# Antibody Substitutions at the Surface of an H-Type Lectin Domain Protein

The target was an H-type lectin domain-containing protein from Rhodobacterales, possibly represented here by a single domain. The site comprised its C-terminal tail, together with a strand and loops from the middle of the chain. The binder was an antibody Fv. All structures and outcomes described here were computed with a structural model, and remain plausible predictions untested by experiment.

Target sequence: MLRFTSNEIGVCQGELGLVADFDTQGPMWTDEGEREIRSLVKFSERFLMPPAVHLNPSMWDLDSSRNLRGNLRAENVTASGFDAVFQTWGDTRVARMRVAWMAIGVLPDEQDFTL

Starting design: VH: EVQLVQSGAEVKKPGSSVKVSCKASGGDFSNYAISWVRQAPGQGLEWMGVIIPKNGKTNYAQKFQGRVTITADESTSTAYMELSSLRSEDTAVYYCARPLNKWDPYFVFYWGQGTLVTVSS VL: NFMLTQPHSVSESPGKTVTISCTRSSGSILDHSVQWYQQRPGSAPTTVIYEYTDRASGVPDRFSGSIDSSSNSASLTISGLKTEDEADYYCQSSDRGLRVLVFGGGTKLTVL

Folding the sequences together gives this model.
């Protein structure tokens, strides 16, 4: 349970094209076996502490003649950003994936400047 | 452009005190913490303490508690570090440093050029 | 309090890549930002990386920072090594709850 105090609460959100392998003929589309793609997401403003992060596919384009599988998560969540990580394996072929994300957390307050 | 300009090198005898100055430019001196860091010859960096100039509050590393005094003068945008009861082990380069932001006083980003203090008998 | 552990020295040839680790002994590295400083002989430290991954102004993009939360560590990676990169490198982190600012022990980078 995240508890917020009297500080302002910020919501930062966005989207990213995490997988574009159809256009690039990259491994998510052309290869088999264990594969990972990772992208650094930076928040437009820093939070005071690491925020809560949620992310999900907002568009996905997979070869439906193969198994449809993947693992999407945020890793290394800090006050300034996180890694968006997608993993797949086996015979899965992913042409495209756009990921939507949202971060919720406490914003810095210059008047909370303490030692 | 933030700059931290320190006072010149000093040679001191054991048992005496030294006071090093750090003049900041680039604005808003009062609202940024100033840390002091020292480096003995051939050694690593060692944090000594920090001050918030606006309210004069300080926090000192335990090793220096009782011997170090950090002060600030808002009218001249200058911070000071005074180390008393000097010993030969206090021979070091002393740096002032400032964070990039106002809300994280335990972060250093801008560095002064350093002040060599030599303590010799 | 906590410690930041760095290798004492690393060496590599020009054009190669080197990685310097910084491991935090207690508390999550994700909760407290990590900075990296370069110090050439006879000079003051200069900031190269702050907030784990952000390059300071004027720092070449061959310098990069990363996090490995499973080992509770941050790393500085220098690709395309140049002889001018030969220096001491320090990581720094903090703990606002403990009210301390801590440097790693430093790593001497030799470019052979």
């Amino acid at each position: 349970m995240l508890r917020f105090t009297s500080n302002e609460i910020g919501v930062c959100q966005g989207e990213l094209g995490l997988v574009a392998d159809f256009d690039t003929q990259g491994p998510m589309w052309t290869d088999e076996g264990e594969r990972e793609i990772r992208s650094l997401v930076k928040f437009s403003e820093r939070f005071l502490m690491p925020p809560a992060v949620h992310l999900n596919p907002s568009m996905w384009d997979l070869d439906s003649s193969r198994n449809l599988r993947g693992n999407l998560r945020a890793e290394n969540v800090t006050a300034s950003g996180f890694d968006a990580v997608f993993q797949t394996w086996g015979d899965t072929r992913v042409a495209r994936m756009r990921v939507a994300w949202m971060a919720i957390g406490v914003l810095p307050d210059e008047q909370d400047f303490t030692l | 452009e933030v700059q931290l300009v320190q006072s010149g090198a000093e040679v001191k005898k054991p048992g005496s005190s030294v006071k090093v100055s750090c003049k900041a430019s680039g604005g808003d001196f009062s609202n940024y913490a100033i840390s002091w860091v020292r480096q003995a010859p051939g050694q690593g960096l060692e944090w000594m303490g920090v001050i918030i100039p606006k309210n004069g509050k300080t926090n000192y590393a335990q090793k220096f508690q009782g011997r170090v005094t950090i002060t600030a003068d808002e009218s001249t945008s200058t911070a000071y570090m005074e180390l008393s009861s000097l010993r030969s082990e206090d021979t070091a380069v002393y740096y002032c440093a400032r964070p990039l932001n106002k809300w994280d006083p335990y972060f250093v980003f801008y560095w002064g050029q350093g002040t060599l203090v030599t303590v010799s008998s | 309090n906590f410690m930041l552990t760095q290798p004492h020295s690393v060496s590599e040839s020009p054009g190669k890549t080197v990685t310097i680790s910084c491991t935090r002994s207690s508390g999550s590295i994700l909760d407290h930002s990590v900075q990296w400083y370069q110090q050439r002989p006879g000079s003051a430290p200069t900031t190269v990386i702050y907030e784990y991954t952000d390059r300071a102004s004027g720092v070449p993009d061959r310098f990069s920072g990363s996090i490995d939360s499973s080992s509770n560590s941050a790393s500085l990676t220098i690709s395309g090594l140049k002889t001018e990169d030969e220096a001491d490198y320090y990581c720094q982190s903090s703990d606002r709850g403990l009210r301390v600012l801590v440097f790693g022990g430093g790593t001497k980078l030799t470019v052979l």

Numbering runs sequentially along each chain and follows no antibody scheme. Binder residues are marked heavy-chain or light-chain, and unmarked residues belong to the target. Initially, the heavy chain lay against P108 and the tail residues F113 to L115, while the light chain mainly covered L40, K42, R46, N76 and T78. Each design was made from, and compared with, the best so far, called the baseline.

## 1. Heavy-chain D104→F

Phenylalanine replaced heavy-chain D104, a CDR-H3 residue with no stable contact on the target. The model judged this design far more likely to bind, and it became the baseline. The ring rested against R46 and L48, while heavy-chain K54 and K102 gained contact with F113, and heavy-chain W103 with D109. Leucine and the aliphatic stem of arginine probably offered a surface better suited to an aromatic ring than to a short carboxylate.

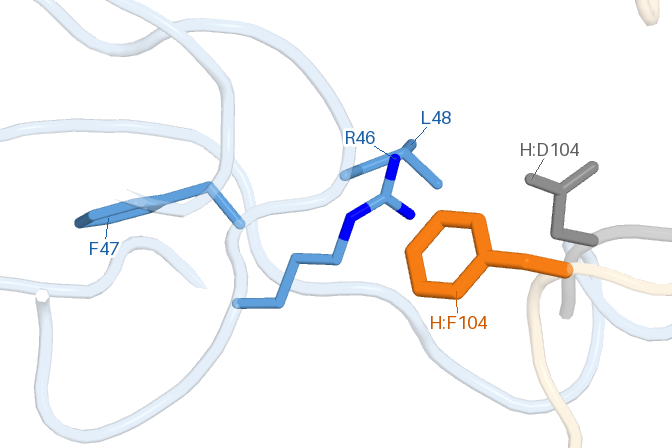
Heavy-chain D104→F is shown beside R46, F47 and L48, with the old side chain gray, the new one orange and target residues blue. The close-ups each come from a single predicted structure, whose polar contacts are dashed; the text follows the consensus of the predictions, so the two can differ.

## 2. Heavy-chain K102→M

In CDR-H3, heavy-chain K102 formed a salt bridge with E110 and lay against F113. With methionine there, predicted binding became less likely, and lysine was retained. Methionine still met F113, and heavy-chain F104 reached P108, but the salt bridge was gone. Lysine's charge therefore seemed to contribute something that nonpolar packing could not replace.

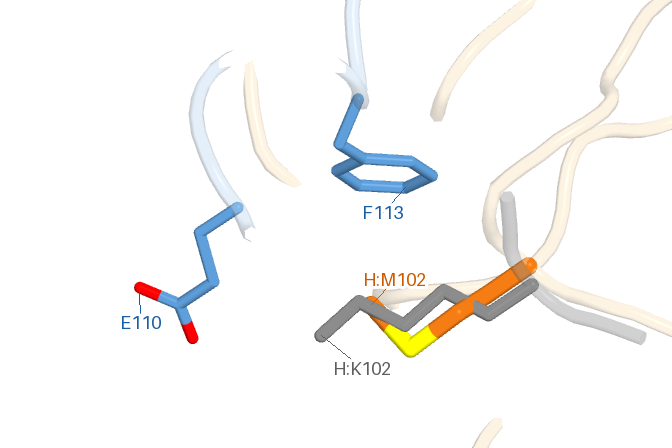
Heavy-chain K102→M is shown with target residues E110 and F113.

## 3. Heavy-chain I52→V

Heavy-chain I52 in CDR-H2, which spanned F113, T114 and L115, was shortened to valine. By the model, the design was less likely to bind, and it was set aside. Valine reached F113 and L115 but not T114, and heavy-chain K54 lost contact with F113. Isoleucine's extra carbon apparently helped fill the space along the tail.

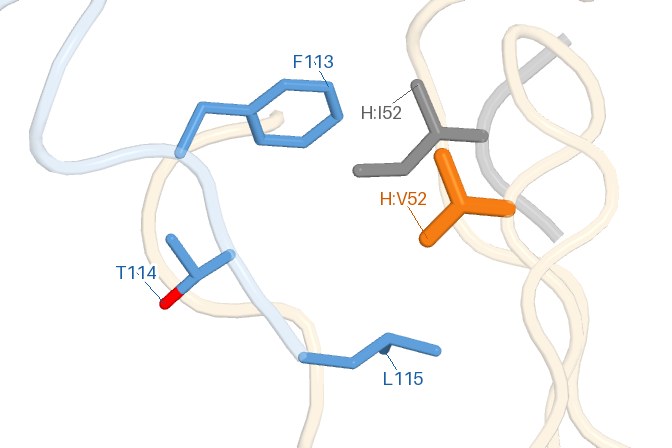
Heavy-chain I52→V appears beside target residues F113, T114 and L115.

## 4. Light-chain E51→Q

Light-chain E51 in CDR-L2 lay against R46 and formed a salt bridge with it. Substituting glutamine made binding far less likely in the model, so the baseline stood. The amide stayed against R46 and hydrogen-bonded to S80, but the salt bridge disappeared, as did the hydrogen bond from light-chain T53 to K42. Because glutamate and glutamine are nearly alike in size, the missing charge was the probable cause.

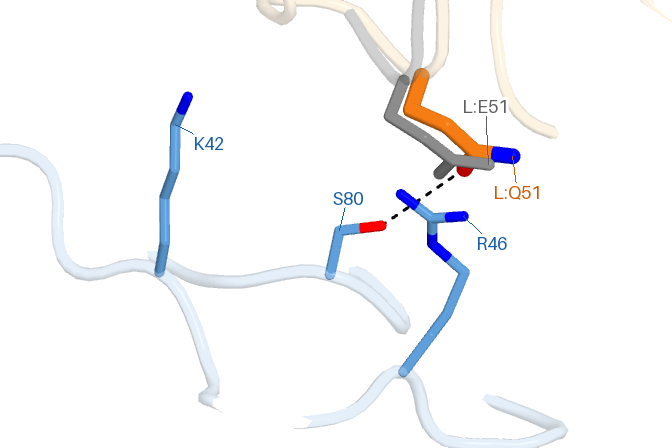
Light-chain E51→Q is drawn with target residues K42, R46 and S80.

## 5. Heavy-chain F104→N

Asparagine took the place of heavy-chain F104, whose ring covered R46 and L48. The resulting design was predicted to be less likely to bind and was dropped. Asparagine found no lasting contact. Heavy-chain W103 gained R46 but lost D109 and E110, and heavy-chain K54 left F113. With aspartate also inferior here, the advantage of phenylalanine seemed to involve its nonpolar bulk, beyond the mere removal of a charge.

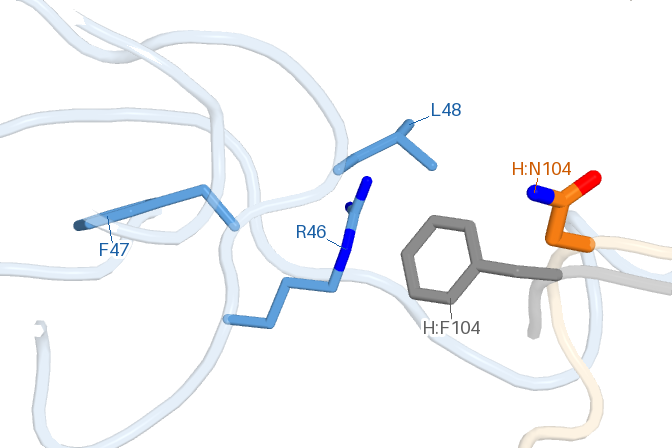
Heavy-chain F104→N is shown near target residues R46, F47 and L48.

## 6. Heavy-chain N31→M

Heavy-chain N31 in CDR-H1, which only grazed F113, was changed to methionine. The model rated binding less likely, and asparagine stayed. Methionine did settle against F113, so the contacts did not explain the result. Added packing was evidently no guarantee of a better design.

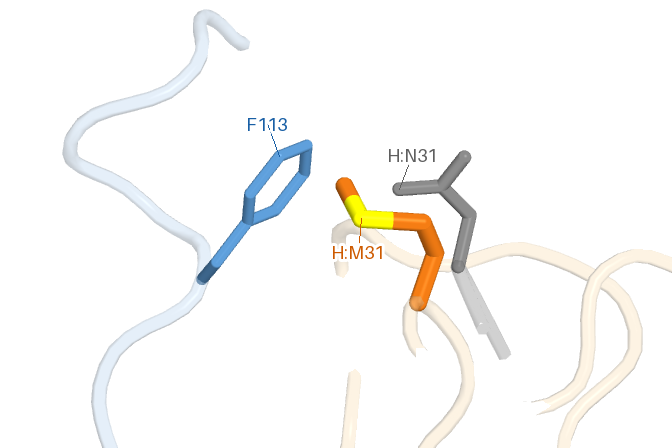
Heavy-chain N31→M appears next to target residue F113.

## 7. Heavy-chain K57→Y

Tyrosine was substituted for heavy-chain K57, a CDR-H2 residue in marginal contact with L115. This design was far less likely to bind, by the model, and was not kept. The tyrosine could not be placed reliably, leaving its contacts unknown. A rigid ring may have crowded the tail, or lysine's charge may have suited that acidic segment, but both explanations are speculative.

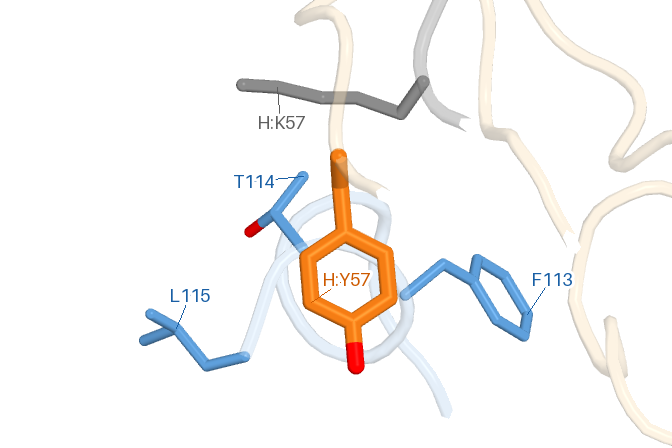
Heavy-chain K57→Y is drawn with target residues F113, T114 and L115.

## 8. Heavy-chain V50→I and light-chain S33→E

Heavy-chain V50 in CDR-H2, which contacted L115, became isoleucine, while light-chain S33 in CDR-L1, which scarcely reached R46, became glutamate. Together they made predicted binding more likely, and both entered the baseline.

Isoleucine remained against L115. Glutamate lay along R46, formed a salt bridge with it and hydrogen-bonded to S80. Elsewhere, light-chain R99 gained packing against L115, and light-chain E51 lost its packing against R46. The new polar interactions offered a plausible explanation, although the credit could not be divided between the substitutions.

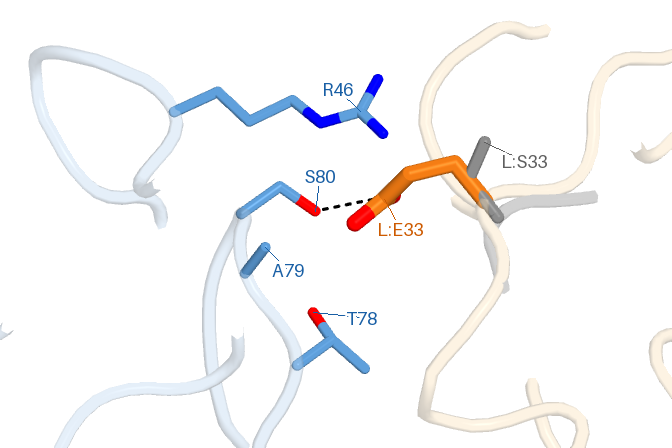
Light-chain S33→E is shown among target residues R46, T78, A79 and S80.

## 9. Light-chain R99→D

Light-chain R99 in CDR-L3 leaned on L115 and hydrogen-bonded to its backbone. Reversing the charge with aspartate left the antibody less likely to bind in the model, so arginine remained. Aspartate only brushed L115, although light-chain E51 gained a hydrogen bond to S80. The acid was presumably too short to pack well, and it could not donate the hydrogen bond that arginine had supplied.

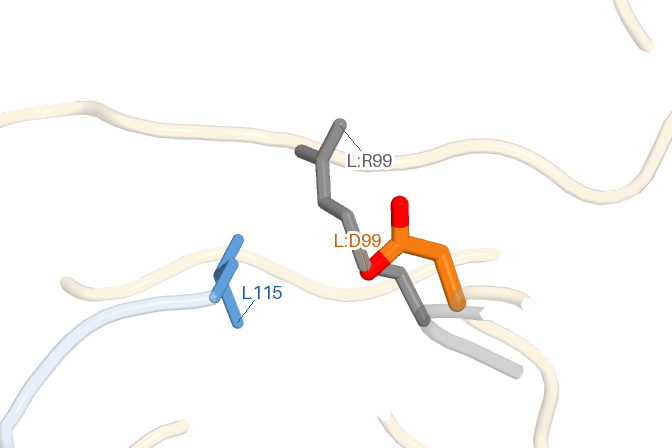
Light-chain R99→D appears beside target residue L115.

## 10. Heavy-chain N31→S and light-chain E33→S

Serine replaced both heavy-chain N31, at the fringe of F113, and light-chain E33, which engaged R46 and S80. The model found the pair less likely to bind, and neither substitution was carried forward. The heavy-chain serine was as peripheral as the asparagine, whereas the light-chain serine gave up the salt bridge and hydrogen bond and hardly met R46. This pointed to the loss of glutamate, without excluding an effect from the heavy chain.

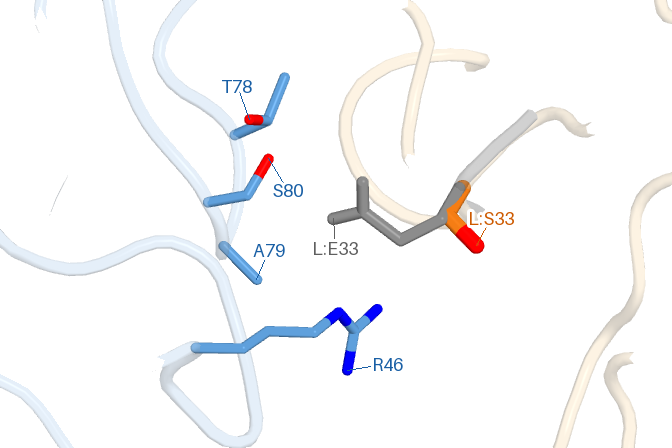
Light-chain E33→S is drawn with target residues R46, T78, A79 and S80.

## 11. Heavy-chain I52→D and F104→M

This design put aspartate at heavy-chain I52, which lay along F113 to L115, and methionine at heavy-chain F104, which covered R46 and L48. Binding was computed to be far less likely, and the baseline was unchanged.

Aspartate held only L115, and methionine merely skimmed R46 and F113. Heavy-chain K102 lost its salt bridge to E110, and heavy-chain W103 lost P108 and D109, although heavy-chain K57 gained packing and a backbone hydrogen bond at L115. Disturbing both nonpolar patches probably loosened the fit, but the share of each substitution was unresolved.

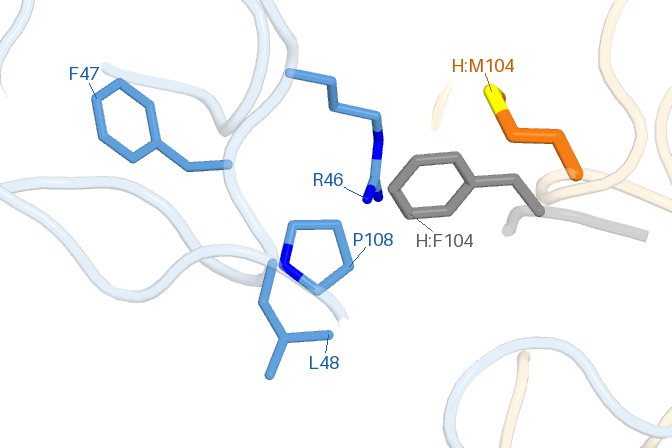
Heavy-chain F104→M is shown with target residues R46, F47, L48 and P108.

## 12. Heavy-chain F107→E

Heavy-chain F107 in CDR-H3, in only glancing contact with R46, was exchanged for glutamate. By the model, this design was more likely to bind, and it became the baseline. The carboxylate formed a salt bridge with R46, and light-chain E51 regained its packing there. A ring that did little at the interface had apparently given way to a useful partner for the arginine's charge.

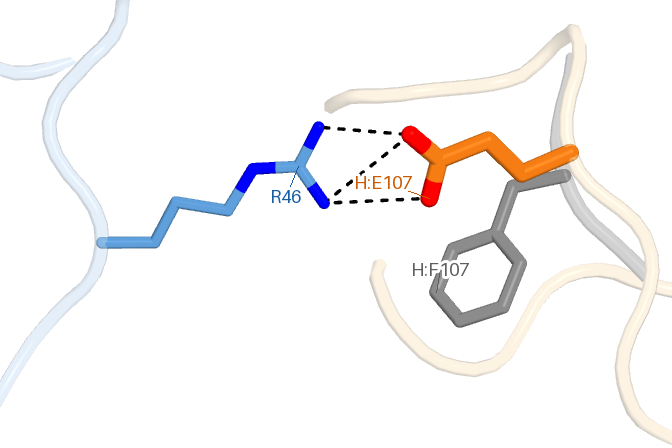
Heavy-chain F107→E appears beside target residue R46.

## 13. Heavy-chain F104→W and light-chain E33→Y

Heavy-chain F104, resting on R46 and L48, became tryptophan. Light-chain E33, which paired with R46 and hydrogen-bonded to the side chain and backbone of S80, became tyrosine. The model rated the combination far less likely to bind, and it was discarded.

Tryptophan kept the same partners as phenylalanine, while tyrosine lay against R46 and S80 without the salt bridge or hydrogen bonds. Heavy-chain K54 gained a salt bridge to E110, and light-chain R96 a hydrogen bond to the T114 backbone. Losing glutamate's interactions was a likely cause, though the bulk of tryptophan may also have mattered.

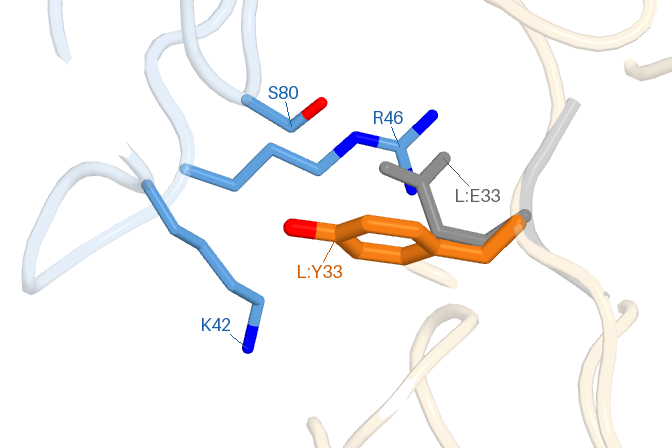
Light-chain E33→Y is shown near target residues K42, R46 and S80, with the old binder superimposed on the new pose.

## 14. Heavy-chain I51→L

Leucine replaced its isomer at heavy-chain I51, a CDR-H2 position that scarcely met L115. Predicted binding was about as likely as before, and the baseline was kept. Leucine was equally marginal, which probably explained the tolerance, although the salt bridge between heavy-chain K102 and E110 was absent from this structure.

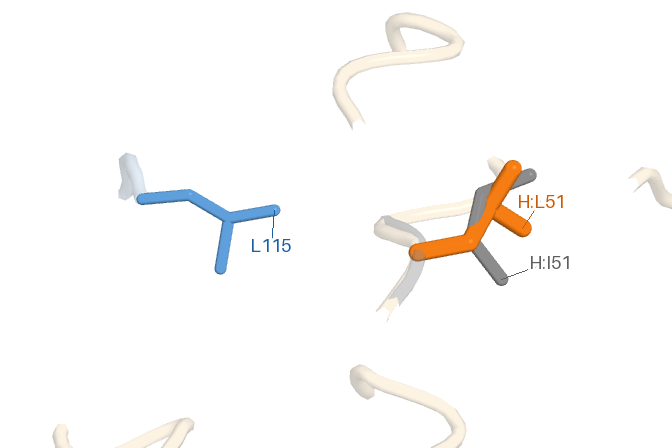
Heavy-chain I51→L is drawn with target residue L115.

## 15. Heavy-chain Y32→L

Heavy-chain Y32 in CDR-H1, which lightly brushed F113, was changed to leucine. The model considered the design neither more nor less likely to bind, so tyrosine stayed. Leucine made no persistent contact, while the neighbouring heavy-chain N31 settled against F113. The ring therefore seemed to contribute little to the interface.

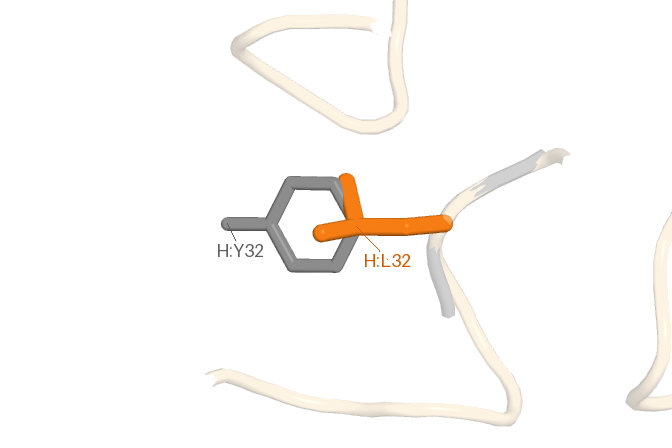
Heavy-chain Y32→L is shown with no target residue near enough to be drawn.

## 16. Heavy-chain Y106→K

Lysine was substituted for heavy-chain Y106, a CDR-H3 residue that lay against L115. The antibody became far less likely to bind, by the model, and the substitution was not adopted. Lysine found no stable partner. Heavy-chain F104 also lost L48, and light-chain E33 and R96 lost their hydrogen bonds to the backbones of S80 and D112, respectively. The ring may have both enclosed L115 and supported the surrounding loops.

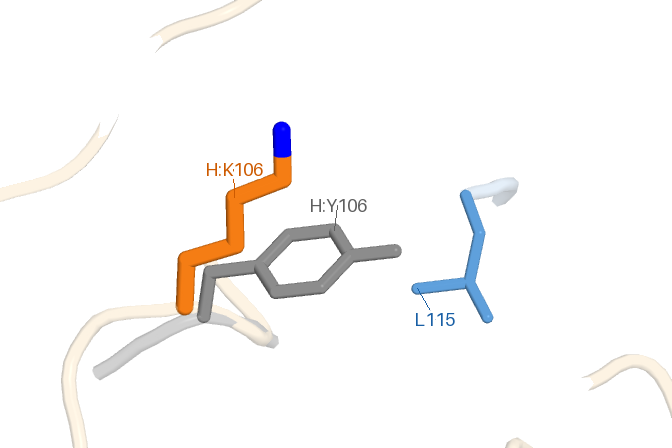
Heavy-chain Y106→K appears beside target residue L115.

## The interface as a whole

Design 12 was the best overall, and the model judged it far more likely to bind than the starting design, with a confidently predicted interface. It carried heavy-chain V50→I, D104→F and F107→E, together with light-chain S33→E.

Final design: VH: EVQLVQSGAEVKKPGSSVKVSCKASGGDFSNYAISWVRQAPGQGLEWMGIIIPKNGKTNYAQKFQGRVTITADESTSTAYMELSSLRSEDTAVYYCARPLNKWFPYEVFYWGQGTLVTVSS VL: NFMLTQPHSVSESPGKTVTISCTRSSGSILDHEVQWYQQRPGSAPTTVIYEYTDRASGVPDRFSGSIDSSSNSASLTISGLKTEDEADYYCQSSDRGLRVLVFGGGTKLTVL

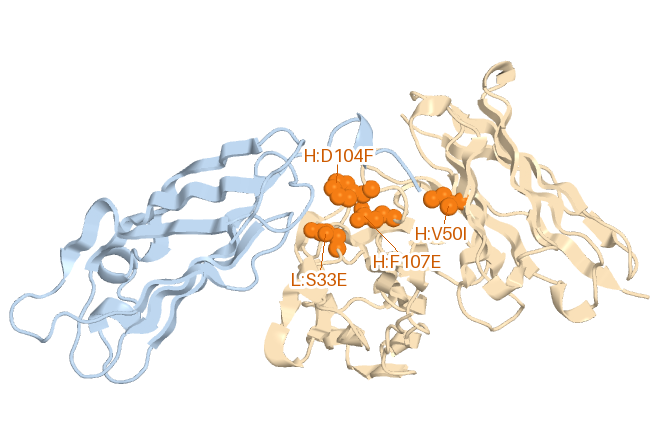
The whole final complex is shown with the target pale blue, the binder pale orange and side chains that differ from the start as orange spheres.

Around R46, the predictions favored a combination of charge and nonpolar packing. Glutamates at light-chain positions 33 and 51 and heavy-chain position 107 formed salt bridges with the arginine, while heavy-chain F104 lay against it and L48.

Along the tail, they favored nonpolar or aromatic side chains, notably heavy-chain I52 and Y106, flanked by the long basic side chains of heavy-chain K102 at E110 and light-chain R99 at L115. Heavy-chain I50, W103 and P105 also lined the tail, and light-chain L30, Y52, T53, D54, I67 and S69 covered L40, K42, N76 and T78, but none of these was tested alone.

The predictions argued against removing the acids around R46, placing small polar residues at heavy-chain position 104, shortening heavy-chain I52, putting lysine at heavy-chain position 106, or removing the basic partners of the tail. Even at the margins, where heavy-chain positions 32 and 51 tolerated leucine, they favored keeping heavy-chain N31 over methionine and heavy-chain K57 over tyrosine.